Mutating a nanobody against a Sulfolobaceae thiamine-binding protein domain-containing protein

The target is a thiamine-binding protein domain-containing protein from Sulfolobaceae.

Target sequence, possibly a single domain: MSSSYTTQKFFAIGKIDTLDVPEEVTLTGDHRHISGAVDEAIDRLKEFLRREGMKGKFTARIEVFVKDEENSNLVESIKTRISI

Starting nanobody sequence: QVQLVESGGGLVQAGGSLRLSCAASERISSRWAMGWFRQAPGKEREFVAAILGNGVRTDYADSVKGRFTISRDNNKNTISLQMNSLKPEDTAVYYCAAAGEGIFSRREKYYNHWGQGTQVTVSS

Co-folded model of the target and the binder:
Amino acid sequence: MSSSYTTQKFFAIGKIDTLDVPEEVTLTGDHRHISGAVDEAIDRLKEFLRREGMKGKFTARIEVFVKDEENSNLVESIKTRISI
Amino acid sequence: QVQLVESGGGLVQAGGSLRLSCAASERISSRWAMGWFRQAPGKEREFVAAILGNGVRTDYADSVKGRFTISRDNNKNTISLQMNSLKPEDTAVYYCAAAGEGIFSRREKYYNHWGQGTQVTVSS
Repeated sequence: MSSSYTTQKFFAIGKIDTLDVPEEVTLTGDHRHISGAVDEAIDRLKEFLRREGMKGKFTARIEVFVKDEENSNLVESIKTRISI
Repeated sequence: QVQLVESGGGLVQAGGSLRLSCAASERISSRWAMGWFRQAPGKEREFVAAILGNGVRTDYADSVKGRFTISRDNNKNTISLQMNSLKPEDTAVYYCAAAGEGIFSRREKYYNHWGQGTQVTVSS
């Protein structure tokens, strides 16, 4: 990575892989690290699931993007388990 | 509270084009999903198009895919809907909508902010 941490921004989009759940819950906060974007995406997906009254274990897919001038490029795609 | 105001509706001949705009009264976070719905007389309101954040995701109803393009300019707090190759079946009141929790969906229940609508009429 040739970019400075002070100029590099990451954000993530999260999705629950189940029937009848919206395709994704956006996370558009800027983070200096991929892990921060992932953590916020998980938190937002948990909050969404609680609001929908869902309980149990779910598979989430989280895509992390980096802002590069006027473009956003996918840099990470993660599958993880979420428990509510 | 965010208010949404649509503009750009009108009467157009079939095959023509219109561009709808939606202005927000306040800065809208890039995490919000925004979109367009439409309602023809005697029909339920239906999804047209949606855009997420800084434009990384878009979705379109099958009936408009390839003809309509949604775009978003966060600097101007606006979204737009470019409607090409218009058909009489596109005649409806078009509503701008926003989902403040950033849920990206075709289902209107997730949109908690709505404009008052702008009429689009396509003559044959």

None of these binders has been made or assayed, so every structure and every effect on binding is a prediction.

The first mutant carries F104->M in the binder's CDR3, and the modelled interaction gets stronger. F104 rests against target E24 and shares a backbone hydrogen bond with it, whereas M104 makes both kinds of contact with target V25. Flexible, nonpolar methionine plausibly suits valine better than a rigid ring suits glutamate. Binder I103 now meets target E24, and binder N54 reaches target F11 and L27. This mutant becomes the reference, the design on which further mutations are made and judged.

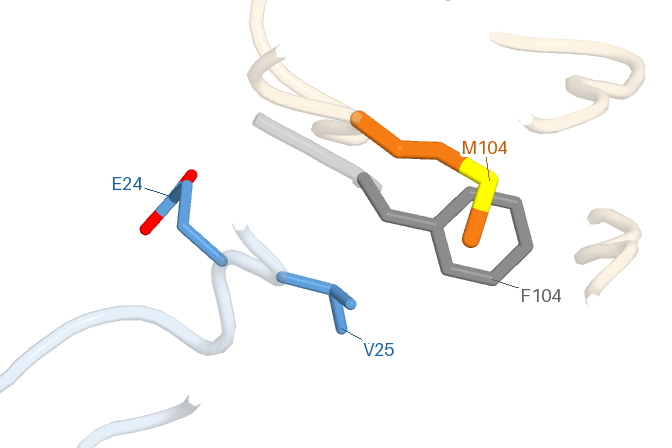
F104->M beside target E24 and V25, with the old side chain in gray, the new one in orange and target residues in blue. The close-ups each come from a single predicted structure, whose polar contacts are dashed; the text follows the consensus of the predictions, so the two can differ.

Combining R57->F/I103->R, in CDR2 and CDR3, makes the modelled interaction much weaker. In the reference, binder R57 lies against target I13 and forms a salt bridge with target E63, while binder I103 touches target E24. The mutant cannot be placed reliably on the target, so its contacts are unknown. Phenylalanine has no charge to offer E63, which may matter, but either mutation could be responsible.

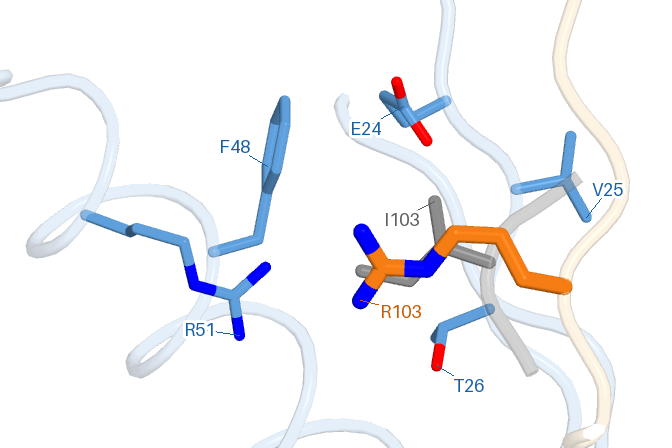
I103->R with target E24, V25, T26, F48 and R51.

With N54->R/G102->N/Y110->R, the modelled interaction becomes much stronger. In CDR2, R54 keeps contact with target F11, gives up target L27 and gains a salt bridge to target D30, despite the nearby positive charge of target K67. In CDR3, N102 preserves glycine's backbone hydrogen bond with target L27 and adds packing against it. R110 trades tyrosine's contacts with target E24 and F48, and its hydrogen bond to target E52, for a salt bridge with E24, though it sits close to target R51.

Pairing arginines with acidic target residues probably helps, but the three mutations cannot be credited separately. The gain comes even as binder V56 leaves target I13 and binder S105 leaves target E24. All three mutations enter the reference.

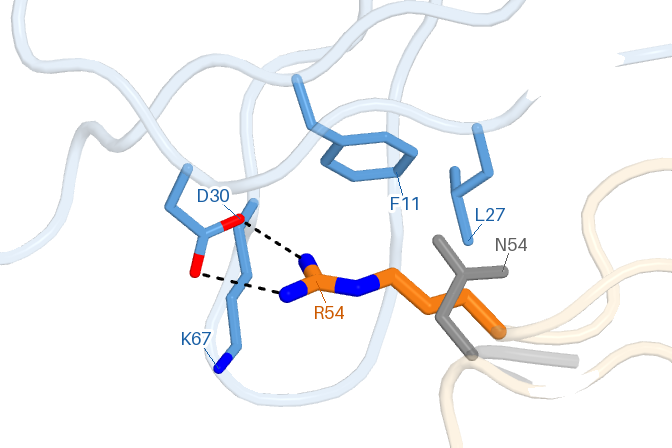
N54->R among target F11, L27, D30 and K67.

The single CDR3 mutation R110->W leaves the modelled interaction much weaker. Tryptophan cannot reproduce arginine's salt bridge with target E24, and no dependable bound arrangement emerges. It does remove a positive charge near target R51, but any relief seems outweighed by the lost pairing or the bulk of the ring. The reference keeps R110.

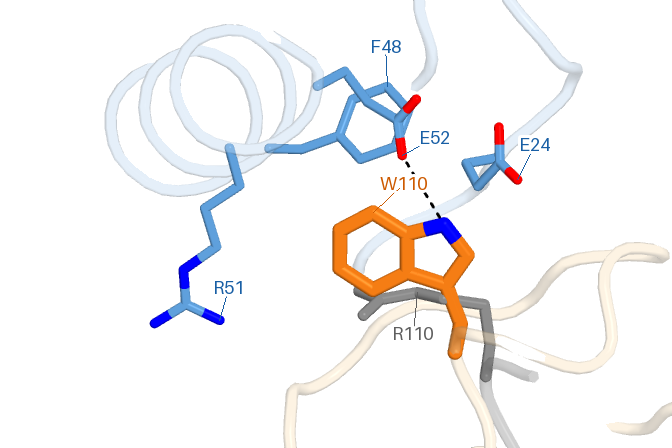
R110->W with target E24, F48, R51 and E52.

Next, R31->K/G53->A/R107->M changes a residue in each CDR, and the modelled interaction weakens sharply. Binder R31 touches target L27 and hydrogen bonds to the backbone of target T28, whereas K31 finds no lasting partner. A53 loses glycine's faint contact with target L27. M107 still lies against target P22 but lacks arginine's salt bridges to target E24 and E52. That loss is a plausible cause, even though binder R110 picks up E52, but it is not tested alone. None of these mutations is kept.

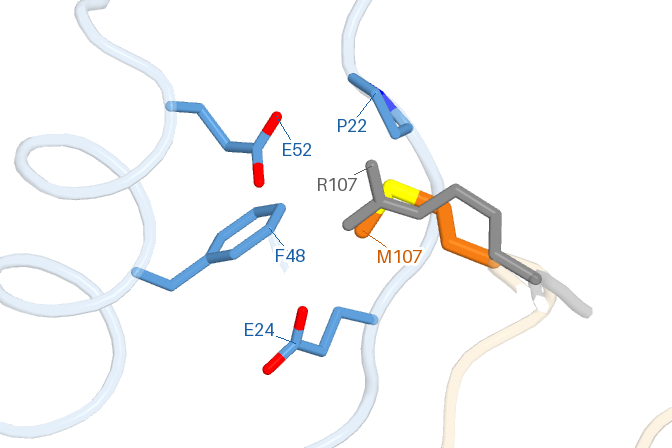
R107->M near target P22, E24, F48 and E52.

For L52->V/R107->K, the result is a much weaker modelled interaction. In the reference, L52 of CDR2 sits against target I13 and L27, and R107 of CDR3 spans target P22, E24 and E52. The mutant's position is too uncertain to read contacts from. Valine may be too short for the hydrophobic patch, and lysine may bridge two glutamates less readily than arginine's broad charged group. Preserving chemical class is not enough for this pair.

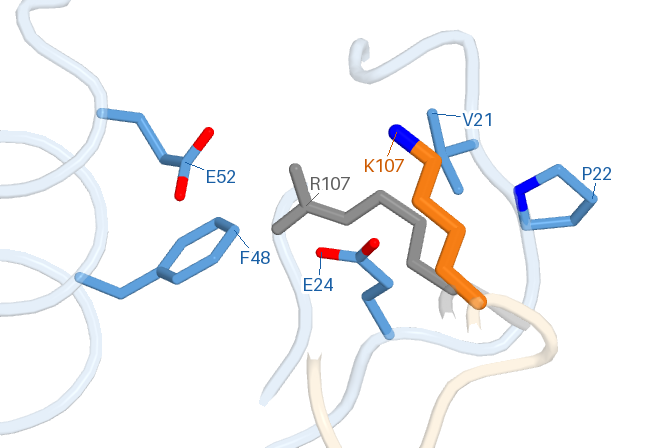
R107->K with target V21, P22, E24, F48 and E52.

The modelled interaction also gets much weaker with R31->G/R57->W. Glycine removes the CDR1 side chain that reaches target L27 and T28, while tryptophan replaces the CDR2 arginine that touches target I13 and pairs with target E63. No trustworthy complex is predicted. Both aromatic replacements of R57 fare badly, which suggests that its charge or slender shape matters, although each comes with another mutation.

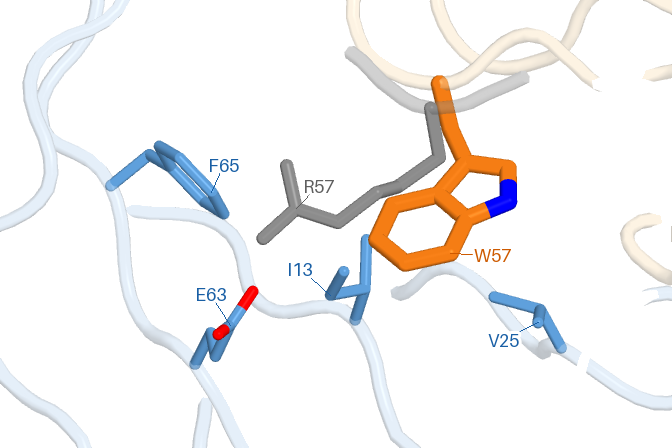
R57->W beside target I13, V25, E63 and F65.

Introducing R31->N/G100->D strengthens the modelled interaction. In CDR1, N31 stays against target L27 but gives up the hydrogen bond to the backbone of target T28, so that bond appears dispensable. Being neutral, it also ends the close approach of a positive charge to target R44. Reduced repulsion could explain the gain. Binder position 100, in CDR3, has no persistent target contact as either glycine or aspartate, so its share is unclear. Both mutations join the reference.

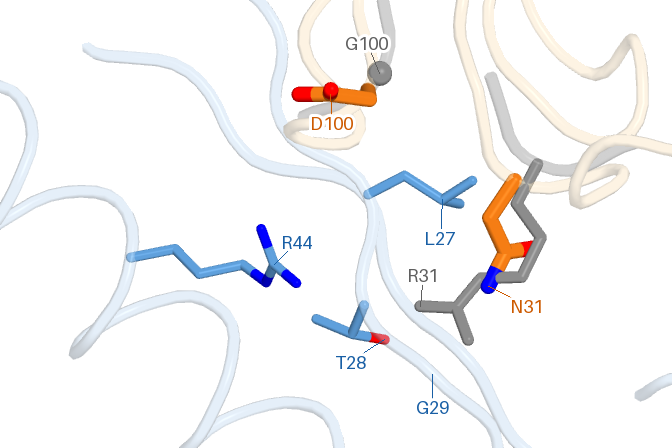
R31->N/G100->D with target L27, T28, G29 and R44.

Three CDR3 mutations, N102->K/I103->S/R110->Y, together weaken the modelled interaction greatly. They replace the asparagine on target L27, the isoleucine against target E24 and T26, and the arginine paired with target E24. The prediction settles on no reliable placement, so the new contacts cannot be described. Less nonpolar surface at position 103 and the missing charge at 110 are both candidate causes, and the reference stands.

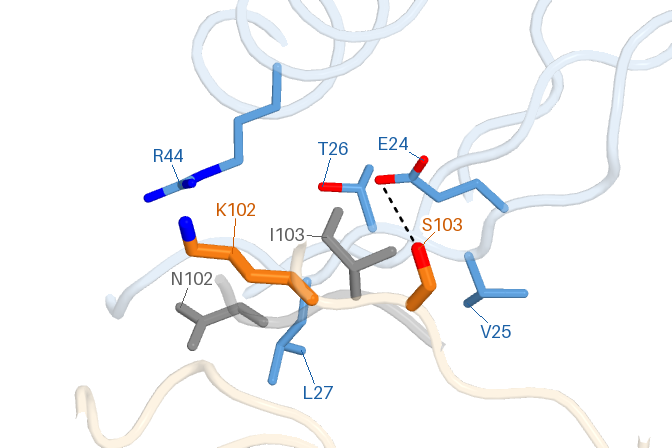
N102->K/I103->S alongside target E24, V25, T26, L27 and R44.

In CDR2, L52->D/R57->T gives a much weaker modelled interaction. L52 in the current reference contacts target I13, V25 and L27, but D52 only grazes L27. T57 just brushes target I13 and has no salt bridge to target E63. Binder N31 also loses target L27. A carboxylate is probably a poor match for this greasy patch, and threonine lacks arginine's reach and charge, so both mutations may contribute.

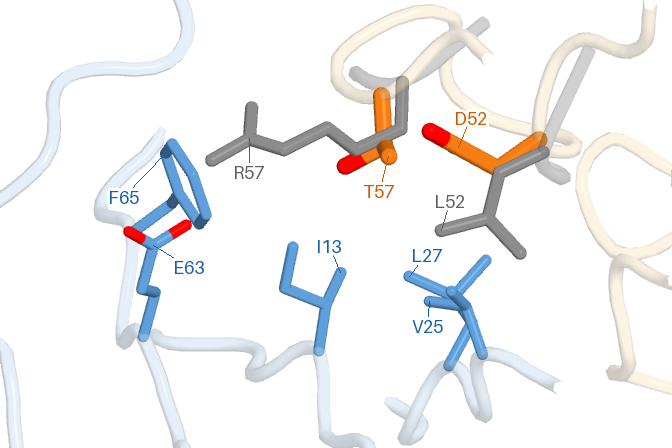
L52->D/R57->T with target I13, V25, L27, E63 and F65.

When CDR3 carries S105->R/R110->Y, the modelled interaction is far weaker. Binder S105 only skims target E23 and E24 in the reference, while R110 forms a salt bridge with E24. An arginine at 105 might seem suited to those acids, but it does not rescue a mutant lacking R110, and no convincing bound structure results. The placement of a positive charge may matter more than the loop's total charge.

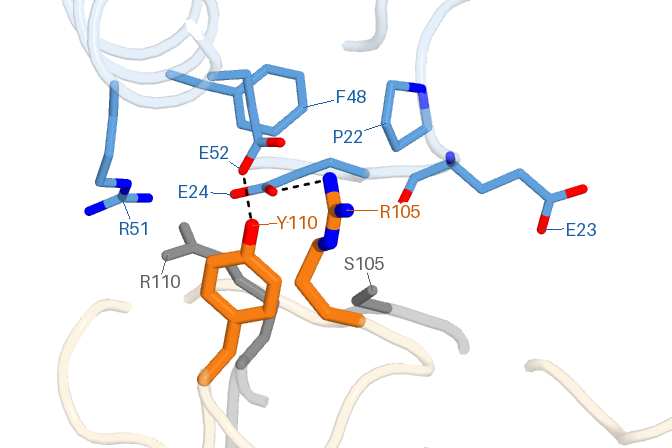
S105->R/R110->Y near target P22, E23, E24, F48, R51 and E52.

A99->N, also in CDR3, yields a stronger modelled interaction. Neither alanine nor asparagine holds a steady contact with the target, so direct contacts do not explain the result. Further along the loop, S105 now presses against target E24 and hydrogen bonds to it, R110 adds a salt bridge with target E52, and I103 lets go of target T26. The mutation may act by adjusting the loop's shape. N99 is carried into the reference.

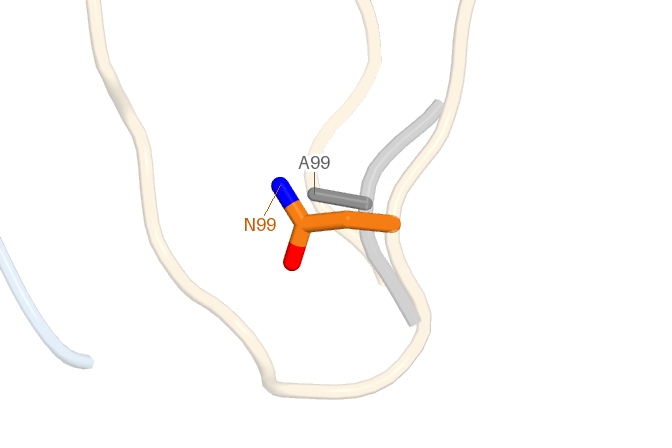
A99->N, with no target residue near enough to be drawn.

With L52->W in CDR2, the modelled interaction gets much weaker. Tryptophan retains leucine's contacts with target I13, V25 and L27 and even adds target T26. However, binder E101 loses a backbone hydrogen bond to target R44, and binder N102 no longer packs against target L27. The large ring may crowd the neighbouring CDR3, so that a local gain costs contacts elsewhere. L52 stays.

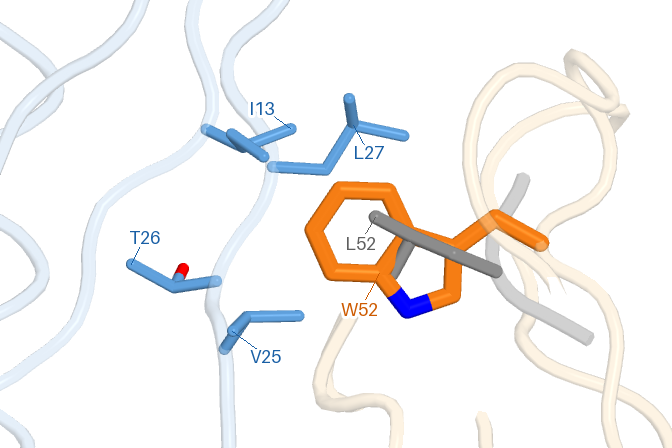
L52->W against target I13, V25, T26 and L27.

On its own, the CDR3 mutation I103->S weakens the modelled interaction by a wide margin. Serine still touches target E24 and adds hydrogen bonds to target E24 and T26. Meanwhile, binder S105 loses its hold on E24, and binder R110 loses its salt bridge to target E52. The new bonds may only replace ones the target would make with water, whereas isoleucine's bulk may help position the loop. The reference keeps I103.

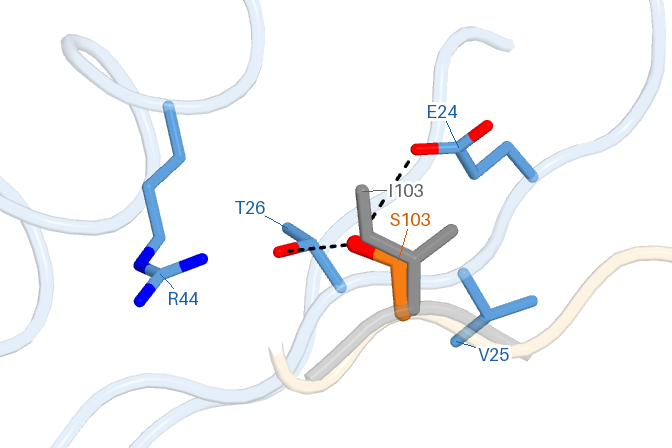
I103->S with target E24, V25, T26 and R44.

The CDR2 mutant V56->Y has a weaker modelled interaction than the reference. Valine touches only target F11, while tyrosine extends across target F11, I13 and L27 and hydrogen bonds to target S72. Yet binder R54 loses its own contact with F11 and ends up near the like charge of target K67. The ring appears to displace a useful neighbour, and it is not adopted.

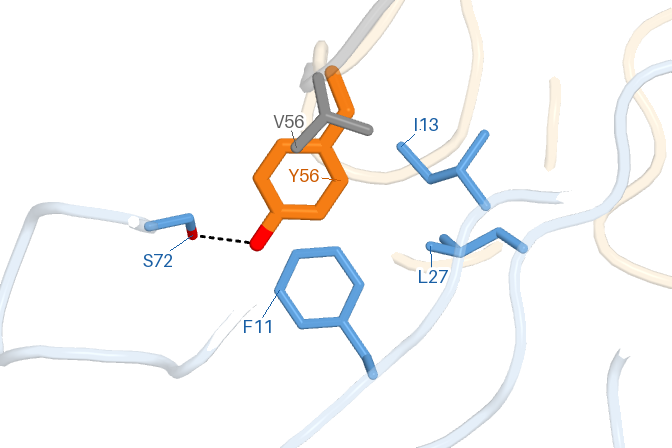
V56->Y among target F11, I13, L27 and S72.

Exchanging one isomer for another, L52->I makes the modelled interaction weaker. Isoleucine keeps target L27 but loses I13 and V25. Binder R54 also parts from target F11 and D30, and binder E101 loses its salt bridge with target R51. Since size and hydrophobicity hardly change, branching nearer the backbone is the likely problem. Together with the other replacements here, this suggests a site fitted to leucine's shape.

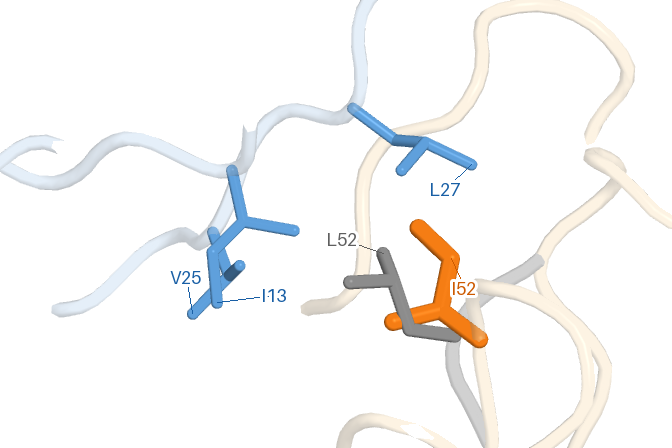
L52->I beside target I13, V25 and L27.

The best design overall is the reference carrying R31->N/N54->R/A99->N/G100->D/G102->N/F104->M/Y110->R. Its modelled interaction is much stronger than that of the starting nanobody, and its interface is predicted with confidence.

Final sequence: QVQLVESGGGLVQAGGSLRLSCAASERISSNWAMGWFRQAPGKEREFVAAILGRGVRTDYADSVKGRFTISRDNNKNTISLQMNSLKPEDTAVYYCAANDENIMSRREKRYNHWGQGTQVTVSS

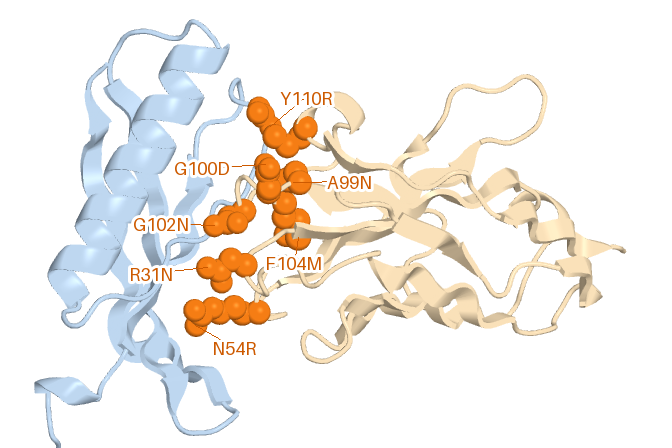
The whole final complex, with the target in pale blue, the binder in pale orange and side chains that differ from the start as orange spheres.

Against this target, the predictions favor moderately sized nonpolar side chains on the hydrophobic patch: binder L52 on target I13, V25 and L27, binder V56 on target F11, and binder M104 on target V25. Binder N102 and M104 hold CDR3 to target L27 and V25 through backbone hydrogen bonds, while I103 and the small, polar S105 meet target E24. Around this core, the favored designs put arginines opposite target acids, with R54 at D30, R57 at E63, and R107 and R110 at E24 and E52. Of these, only R110 is probed by a single mutation. The target's basic residues are met differently, with binder E101 pairing with R51 and neutral N31 replacing an arginine near R44. Binder N99 seems to help indirectly.

The predictions argue against large aromatic rings at binder positions 52, 56 and 110, and probably 57. They also disfavor altering leucine's shape at 52, shrinking I103 to serine and giving up the salt-bridging arginines. Extra contacts at one position are best avoided when they cost neighbouring residues their own.